Researcher: The target is a WXG100 family type VII secretion target from Paenibacillus.

Target sequence: MPIQADVGQLERLARKVRNHSQTVARETRKINDSIAGIVWKGKAHDRFQTEFRPTQQKMTQAARDLDEFAARLERIAEAFRQADMAEDRRREAEARARREQERAAREASRSKK

Starting binder: DEELELLLKVFKFIAKFFEDNPDPSEEDFERVEKDVFEELKKKIKNPKLYKKFVDIFNSLFKIYGILNYL

Backbone model:
């Protein structure tokens, strides 16, 4: 299977992961806004925040982790793309070298007449 | 505060649902949503507060679904 096809799959996965990260971040903000809009009695707000803080931190960190994973996928895809380009440059250089050798051989043949 | 305890119950319920159901069907999602919204409607009389709880549930459910699937 050509490396170009694998790059495309990695890029699609990276976009999907980044979309999930954006969704998690957006929904976390919606939760925080909704909680902030509740009218709390007595010390209920402080109690809720104590219970909720670990969940809030987990959701926030999950969005960051997904962004980092997407970025890693993008870097892997770029590394494969660079390898493909380097191989193409190598093949072109070899083709040029072969043409130069052929030209020189033809010229040398003409000189031996 | 009854609203505080109810909201904490929603958090715990969602976490346990995904723990017990790592690959829930679409029908499982719909049944859980229906049951939770009916219970919230019974316990929350203020329409604005009810909407906040529904919004919080929907957002949490979506987040946990994403994280559980990944």
């Amino acid at each position: 299977m050509p490396i170009q096809a694998d790059v495309g799959q990695l890029e699609r996965l990276a976009r999907k992961v980044r979309n999930h990260s954006q969704t998690v971040a957006r929904e976390t903000r919606k939760i925080n806004d909704s909680i902030a809009g509740i009218v709390w009695k007595g010390k209920a707000h402080d109690r809720f925040q104590t219970e909720f803080r670990p969940t809030q931190q987990k959701m926030t960190q999950a969005a960051r982790d997904l962004d980092e994973f997407a970025a890693r996928l993008e870097r892997i895809a770029e590394a494969f793309r660079q390898a493909d380009m380097a191989e193409d440059r190598r093949r072109e250089a070899e083709a040029r070298a072969r043409r130069e050798q052929e030209r020189a051989a033809r010229e040398a043949s003409r000189s031996k007449k | 505060d009854e609203e505080l305890e109810l909201l904490l119950k929603v958090f715990k319920f969602i976490a346990k649902f995904f723990e017990d159901n790592p690959d829930p069907s679409e029908e499982d999602f719909e049944r859980v949503e229906k049951d939770v919204f009916e219970e919230l409607k019974k316990k929350i009389k203020n329409p604005k507060l009810y909407k906040k709880f529904v919004d919080i549930f929907n957002s949490l459910f979506k987040i946990y679904g994403i994280l559980n699937y990944l």

Modeller: All structures and binding effects here are predicted rather than measured.

Researcher: What does L67->V do to the binder?

Modeller: It is predicted to impair binding. L67, in helix 3, packs against target A62, which the shorter valine only grazes, so reach probably matters. The starting design remains the parent.

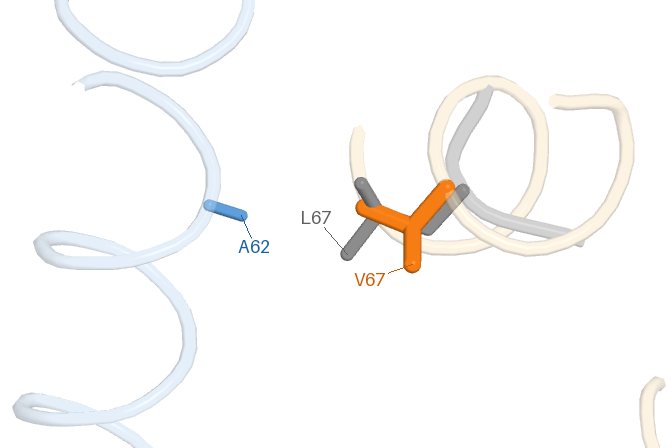
L67->V beside target A62, with the old side chain gray, the new one orange and target residues blue. These views use one predicted model apiece and draw its polar contacts as dashes; the text follows the consensus of the predictions, so the two can differ.

Researcher: And D1->K, at the binder's N-terminus?

Modeller: The calculation strongly disfavors it. D1 brushes target K41 and A44, while the mutant has no reliable pose. Reversing the charge near K41 could cause repulsion, but such light contacts hardly explain the size of the effect.

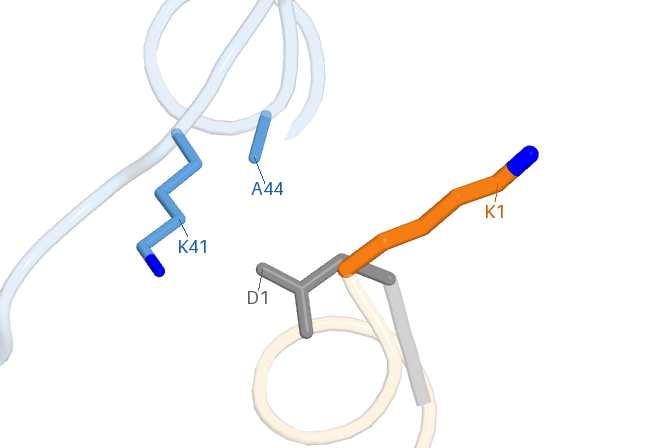
D1->K near target K41 and A44.

Researcher: What about A15->L in helix 1?

Modeller: This mutant outperforms in silico and becomes the parent. Alanine makes no lasting target contact, whereas leucine just reaches target T55. Binder K12 also gains a salt bridge to target E51, and binder I63 packs against target T28, so the larger side chain may help both helices settle.

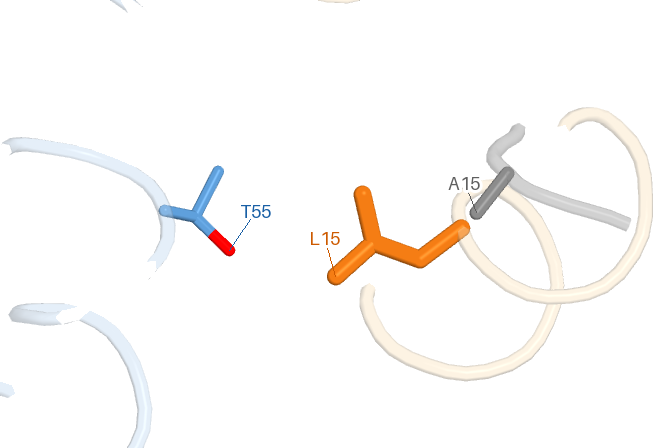
A15->L beside target T55.

Researcher: How does F11->M fare?

Modeller: It is predicted to bind more weakly, so the parent stays. Phenylalanine packs against target F52 and T55, the flexible methionine against F48 and F52. Binder L4 gains contact with target R47, but binder K12 loses its salt bridge to target E51, which may be part of the cost.

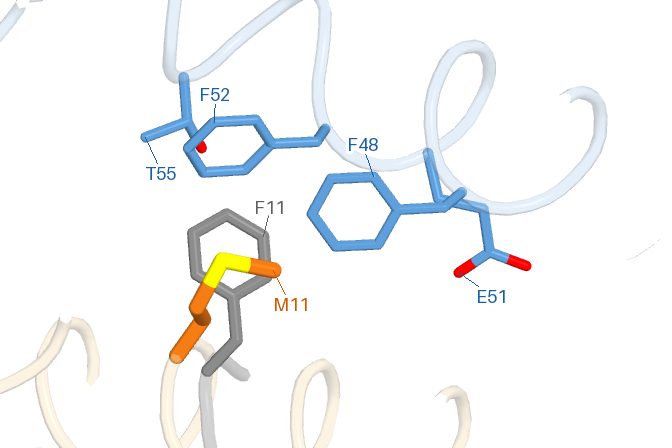
F11->M among target F48, E51, F52 and T55.

Researcher: Suppose E5->Q, K52->N and I66->Y come together?

Modeller: They are predicted to destabilize the complex greatly, leaving its pose uncertain. In the parent, E5 pairs with target R47, K52 lies against target G37 and I38, and I66 against target H20, T23 and V24. The three mutations' effects cannot be separated here.

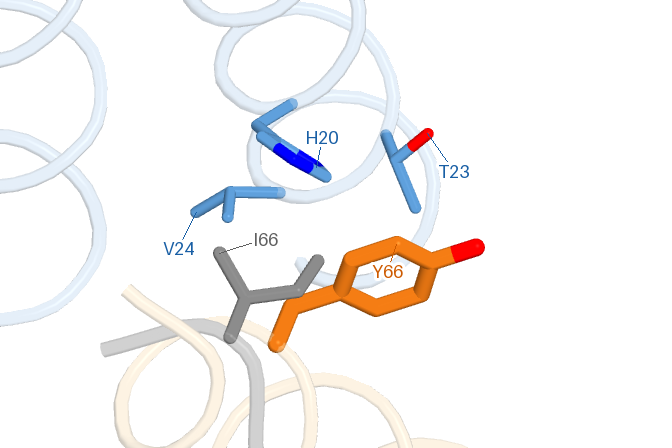
I66->Y beside target H20, T23 and V24.

Researcher: And D1->L with K52->I and K62->F?

Modeller: That mutant underperforms badly in silico and cannot be placed reliably. D1 has no steady target contact in this parent, but K52 packs against target G37 and I38, and K62 forms a salt bridge with target E27. Phenylalanine cannot supply that charge, though any of the mutations could be responsible.

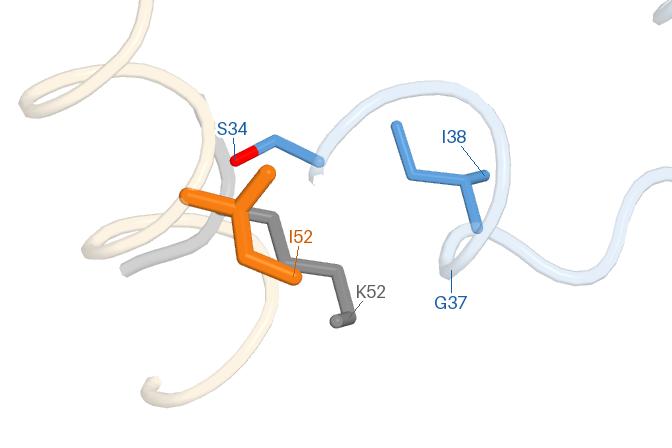
K52->I near target S34, G37 and I38, with the mutant laid onto the parent's pose.

Researcher: What happens with E3->L, K52->Y and I56->W?

Modeller: Predicted binding is much weaker, with no dependable pose. Binder E3 has no regular partner, while K52 and I56 rest along target S34, I35, G37 and I38. Two large rings might crowd that stretch, but neither is tested alone.

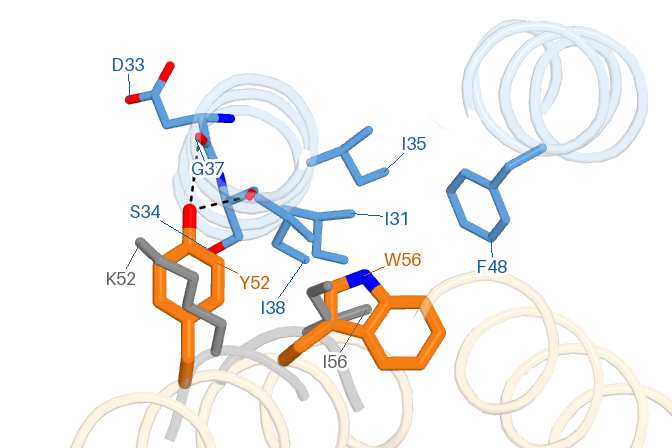
I56->W and K52->Y near target S34, I35, G37 and I38.

Researcher: What about D1->E alone?

Modeller: It is strongly disfavored by the calculation, despite keeping the charge. Unlike D1, the longer E1 forms a salt bridge with target R47. However, binder E5 loses its own bridge to R47, and binder L8 loses its packing on target F48. The new pairing seems to displace more useful contacts.

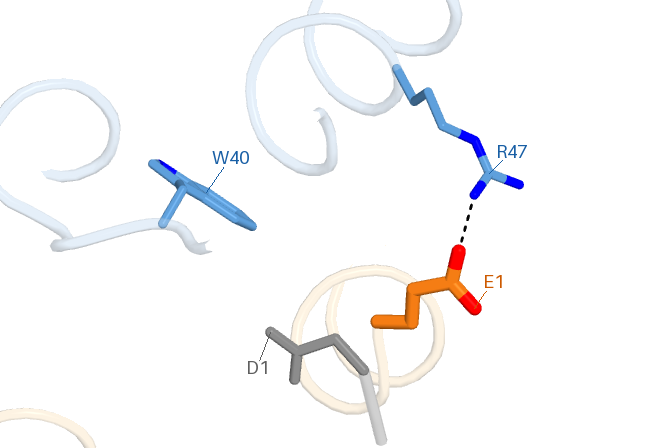
D1->E near target W40 and R47.

Researcher: And E5->Q by itself?

Modeller: The mutation is predicted to impair binding. Glutamine is similar in size but neutral, and the salt bridge to target R47 disappears with nothing replacing it. That suggests the charge matters here.

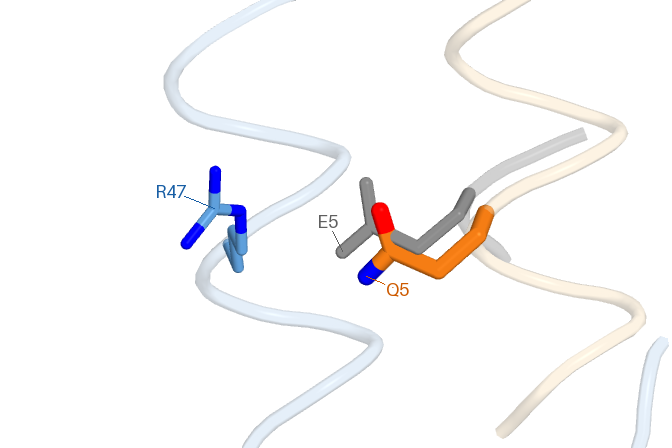
E5->Q beside target R47.

Researcher: How does L15->V compare?

Modeller: It underperforms in silico, so leucine stays. Both residues touch target T55 only lightly, so the contacts don't explain the difference. Valine, like the original alanine, is smaller than leucine and may fill the space less well.

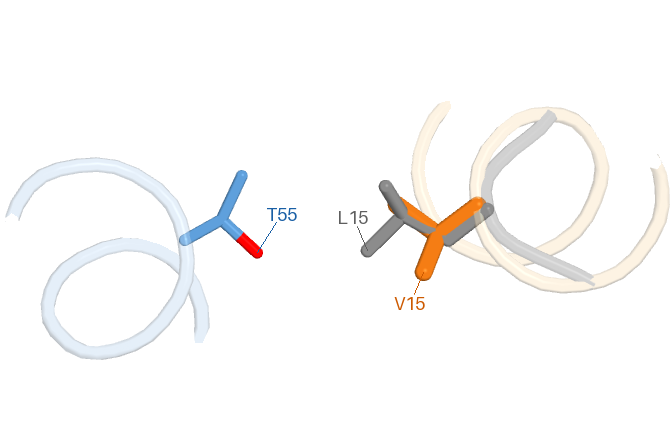
L15->V beside target T55.

Researcher: What of D1->E, L49->Y and Y64->F together?

Modeller: They are predicted to impair binding severely, and the pose is unresolved. In the parent, L49 packs against target I38, Y64 skims target T55, and D1 has no steady partner. D1->E is already very costly alone, so this says little about the other two.

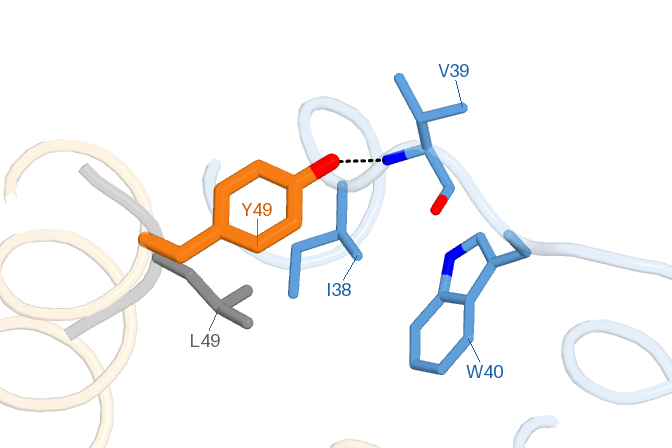
L49->Y near target I38, V39 and W40.

Researcher: And D55->E in helix 3?

Modeller: Predicted binding is essentially unchanged, and the parent stays. Aspartate only brushes target S34, while the longer glutamate hydrogen-bonds to it, and binder K52 packs there too. An exposed hydrogen bond may gain little because it competes with water.

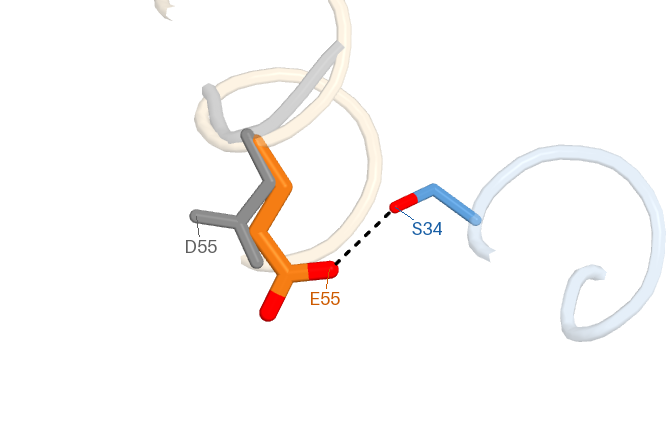
D55->E beside target S34.

Researcher: What do D1->L, L8->Q and F53->H do?

Modeller: The calculation heavily disfavors them and finds no trustworthy pose. Binder D1 makes no steady contact, but L8 packs against target R47, F48 and E51, and F53 against target I38. Making both hydrophobic contacts more polar is a plausible cause, though a contribution from D1->L cannot be excluded.

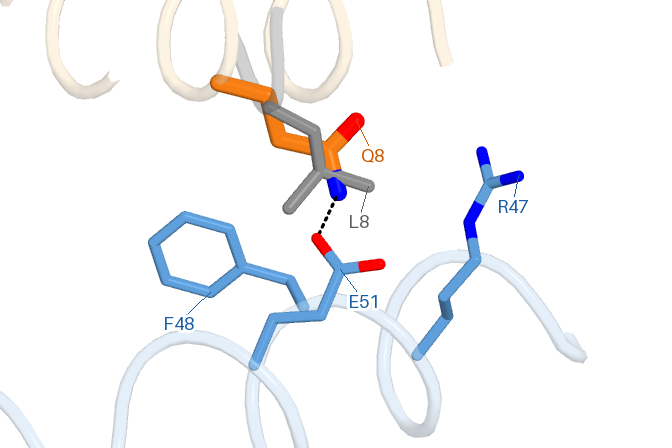
L8->Q among target R47, F48 and E51.

Researcher: What about F11->Y?

Modeller: It performs about like the parent in silico and is not kept. The ring still packs against target F52 and T55, and tyrosine adds hydrogen bonds to T55 and the backbone of target E51. These may merely repay the cost of taking its hydroxyl out of water.

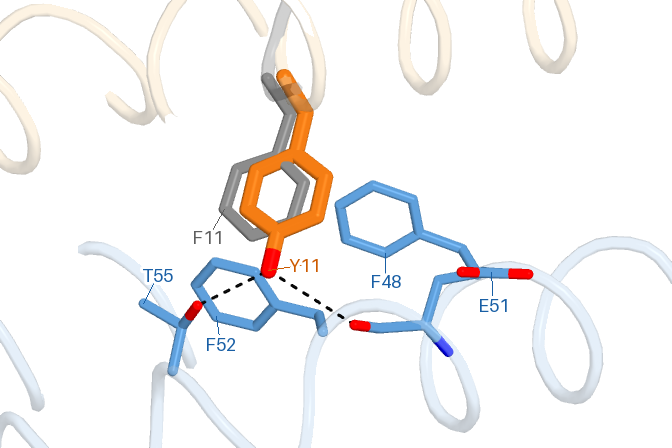
F11->Y among target F48, E51, F52 and T55.

Researcher: And L49->F?

Modeller: The mutant is predicted to bind far more weakly. Both side chains pack against target I38, and binder L7 even gains contact with target W40, so the contacts leave this unexplained. An aromatic ring may fit poorly beside this target loop.

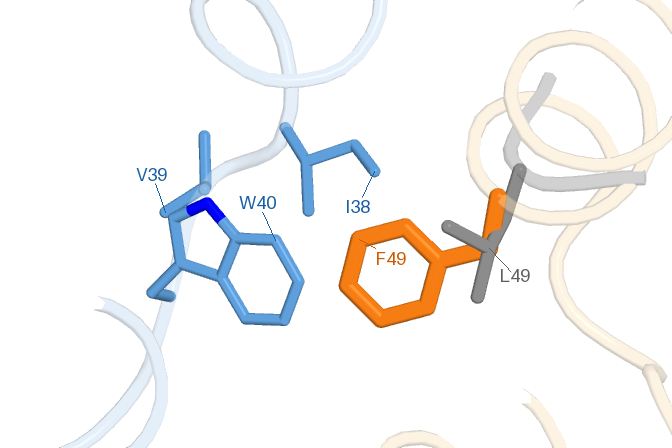
L49->F near target I38, V39 and W40.

Researcher: How about V10->N, F11->M and K12->R?

Modeller: Together they are predicted to stabilize the complex, giving a new parent. Position 10 has no steady target contact before or after. M11 trades target T55 for F48 while keeping F52, and R12 preserves the salt bridge to target E51. Binder L4, L15 and Y64 gain packing on target R47, T55 and M59, respectively. F11->M alone loses that bridge, so arginine's longer reach may compensate, but no single mutation can be credited.

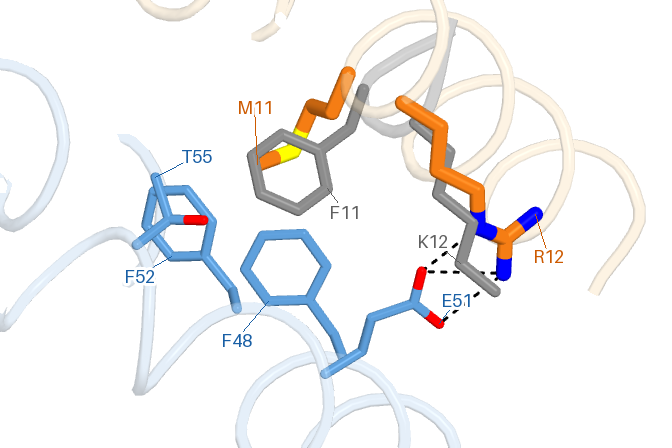
F11->M and K12->R near target F48, E51, F52 and T55.

Researcher: What does V54->T do?

Modeller: The calculation shows no clear preference, so valine stays. Neither of these similarly shaped residues makes lasting contact with the target. Binder I56 gains packing on target I35, without evident benefit.

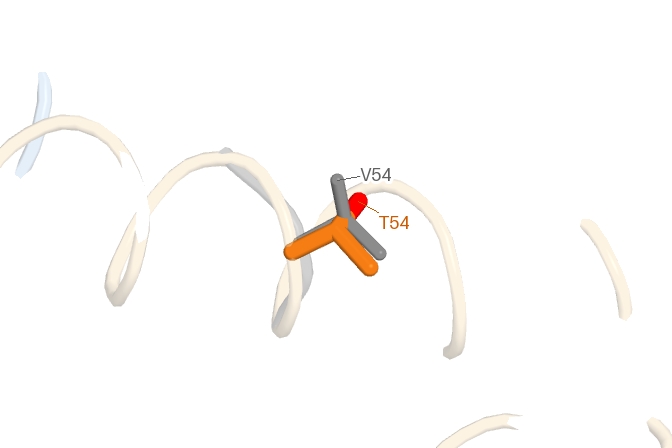
V54->T, with no target residue close enough to be drawn.

Researcher: And R12->Y, I63->V and Y69->I?

Modeller: This mutant is predicted to bind more weakly than the parent. Y12 replaces the salt bridge to target E51 with a hydrogen bond. The smaller V63 keeps target V24 and M59 but loses E27 and T28. Position 69 grazes target H20 either way. Lost charge pairing and lost packing could both contribute.

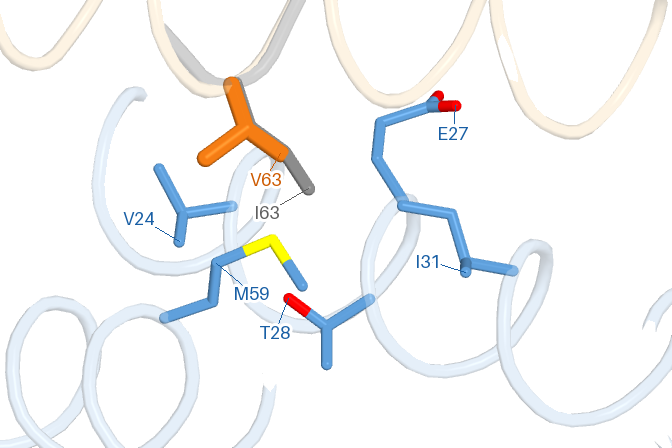
I63->V among target V24, E27, T28, I31 and M59.

Researcher: Which design comes out best overall?

Modeller: The one carrying A15->L, V10->N, F11->M and K12->R. It far outperforms the start in silico, with a confidently predicted interface.

Final binder: DEELELLLKNMRFILKFFEDNPDPSEEDFERVEKDVFEELKKKIKNPKLYKKFVDIFNSLFKIYGILNYL

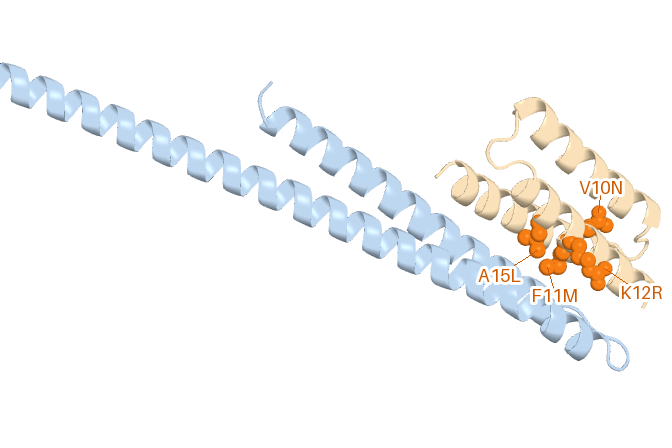
The final complex, with the target pale blue, the binder pale orange and side chains that differ from the start as orange spheres.

Researcher: What does this target want from a binder?

Modeller: The predictions favor two helices presenting hydrophobic side chains, flanked by complementary charges. On binder helix 1, L4, L7, L8 and M11 cover target F48, with M11 also meeting F52 and L15 reaching T55. Methionine at 11 is favored only alongside N10 and R12. An acid at 5 and a base at 12 pair with target R47 and E51.

On binder helix 3, L49, K52 and F53 surround target I38, while I56 and L60 meet target S34 and I31. Binder S59 and K62 offer polar partners to target E27. I63, Y64, I66 and L67 pack along target H20, T23, V24, T28, M59 and A62. Many of these positions are never varied alone, so their individual needs are less certain.

The calculations argue against replacing D1, neutralizing E5, shortening L15 or L67, and putting an aromatic ring at 49. Added hydrogen bonds at 11 or 55 bring no predicted gain, so the predictions favor filling space while preserving the existing salt bridges.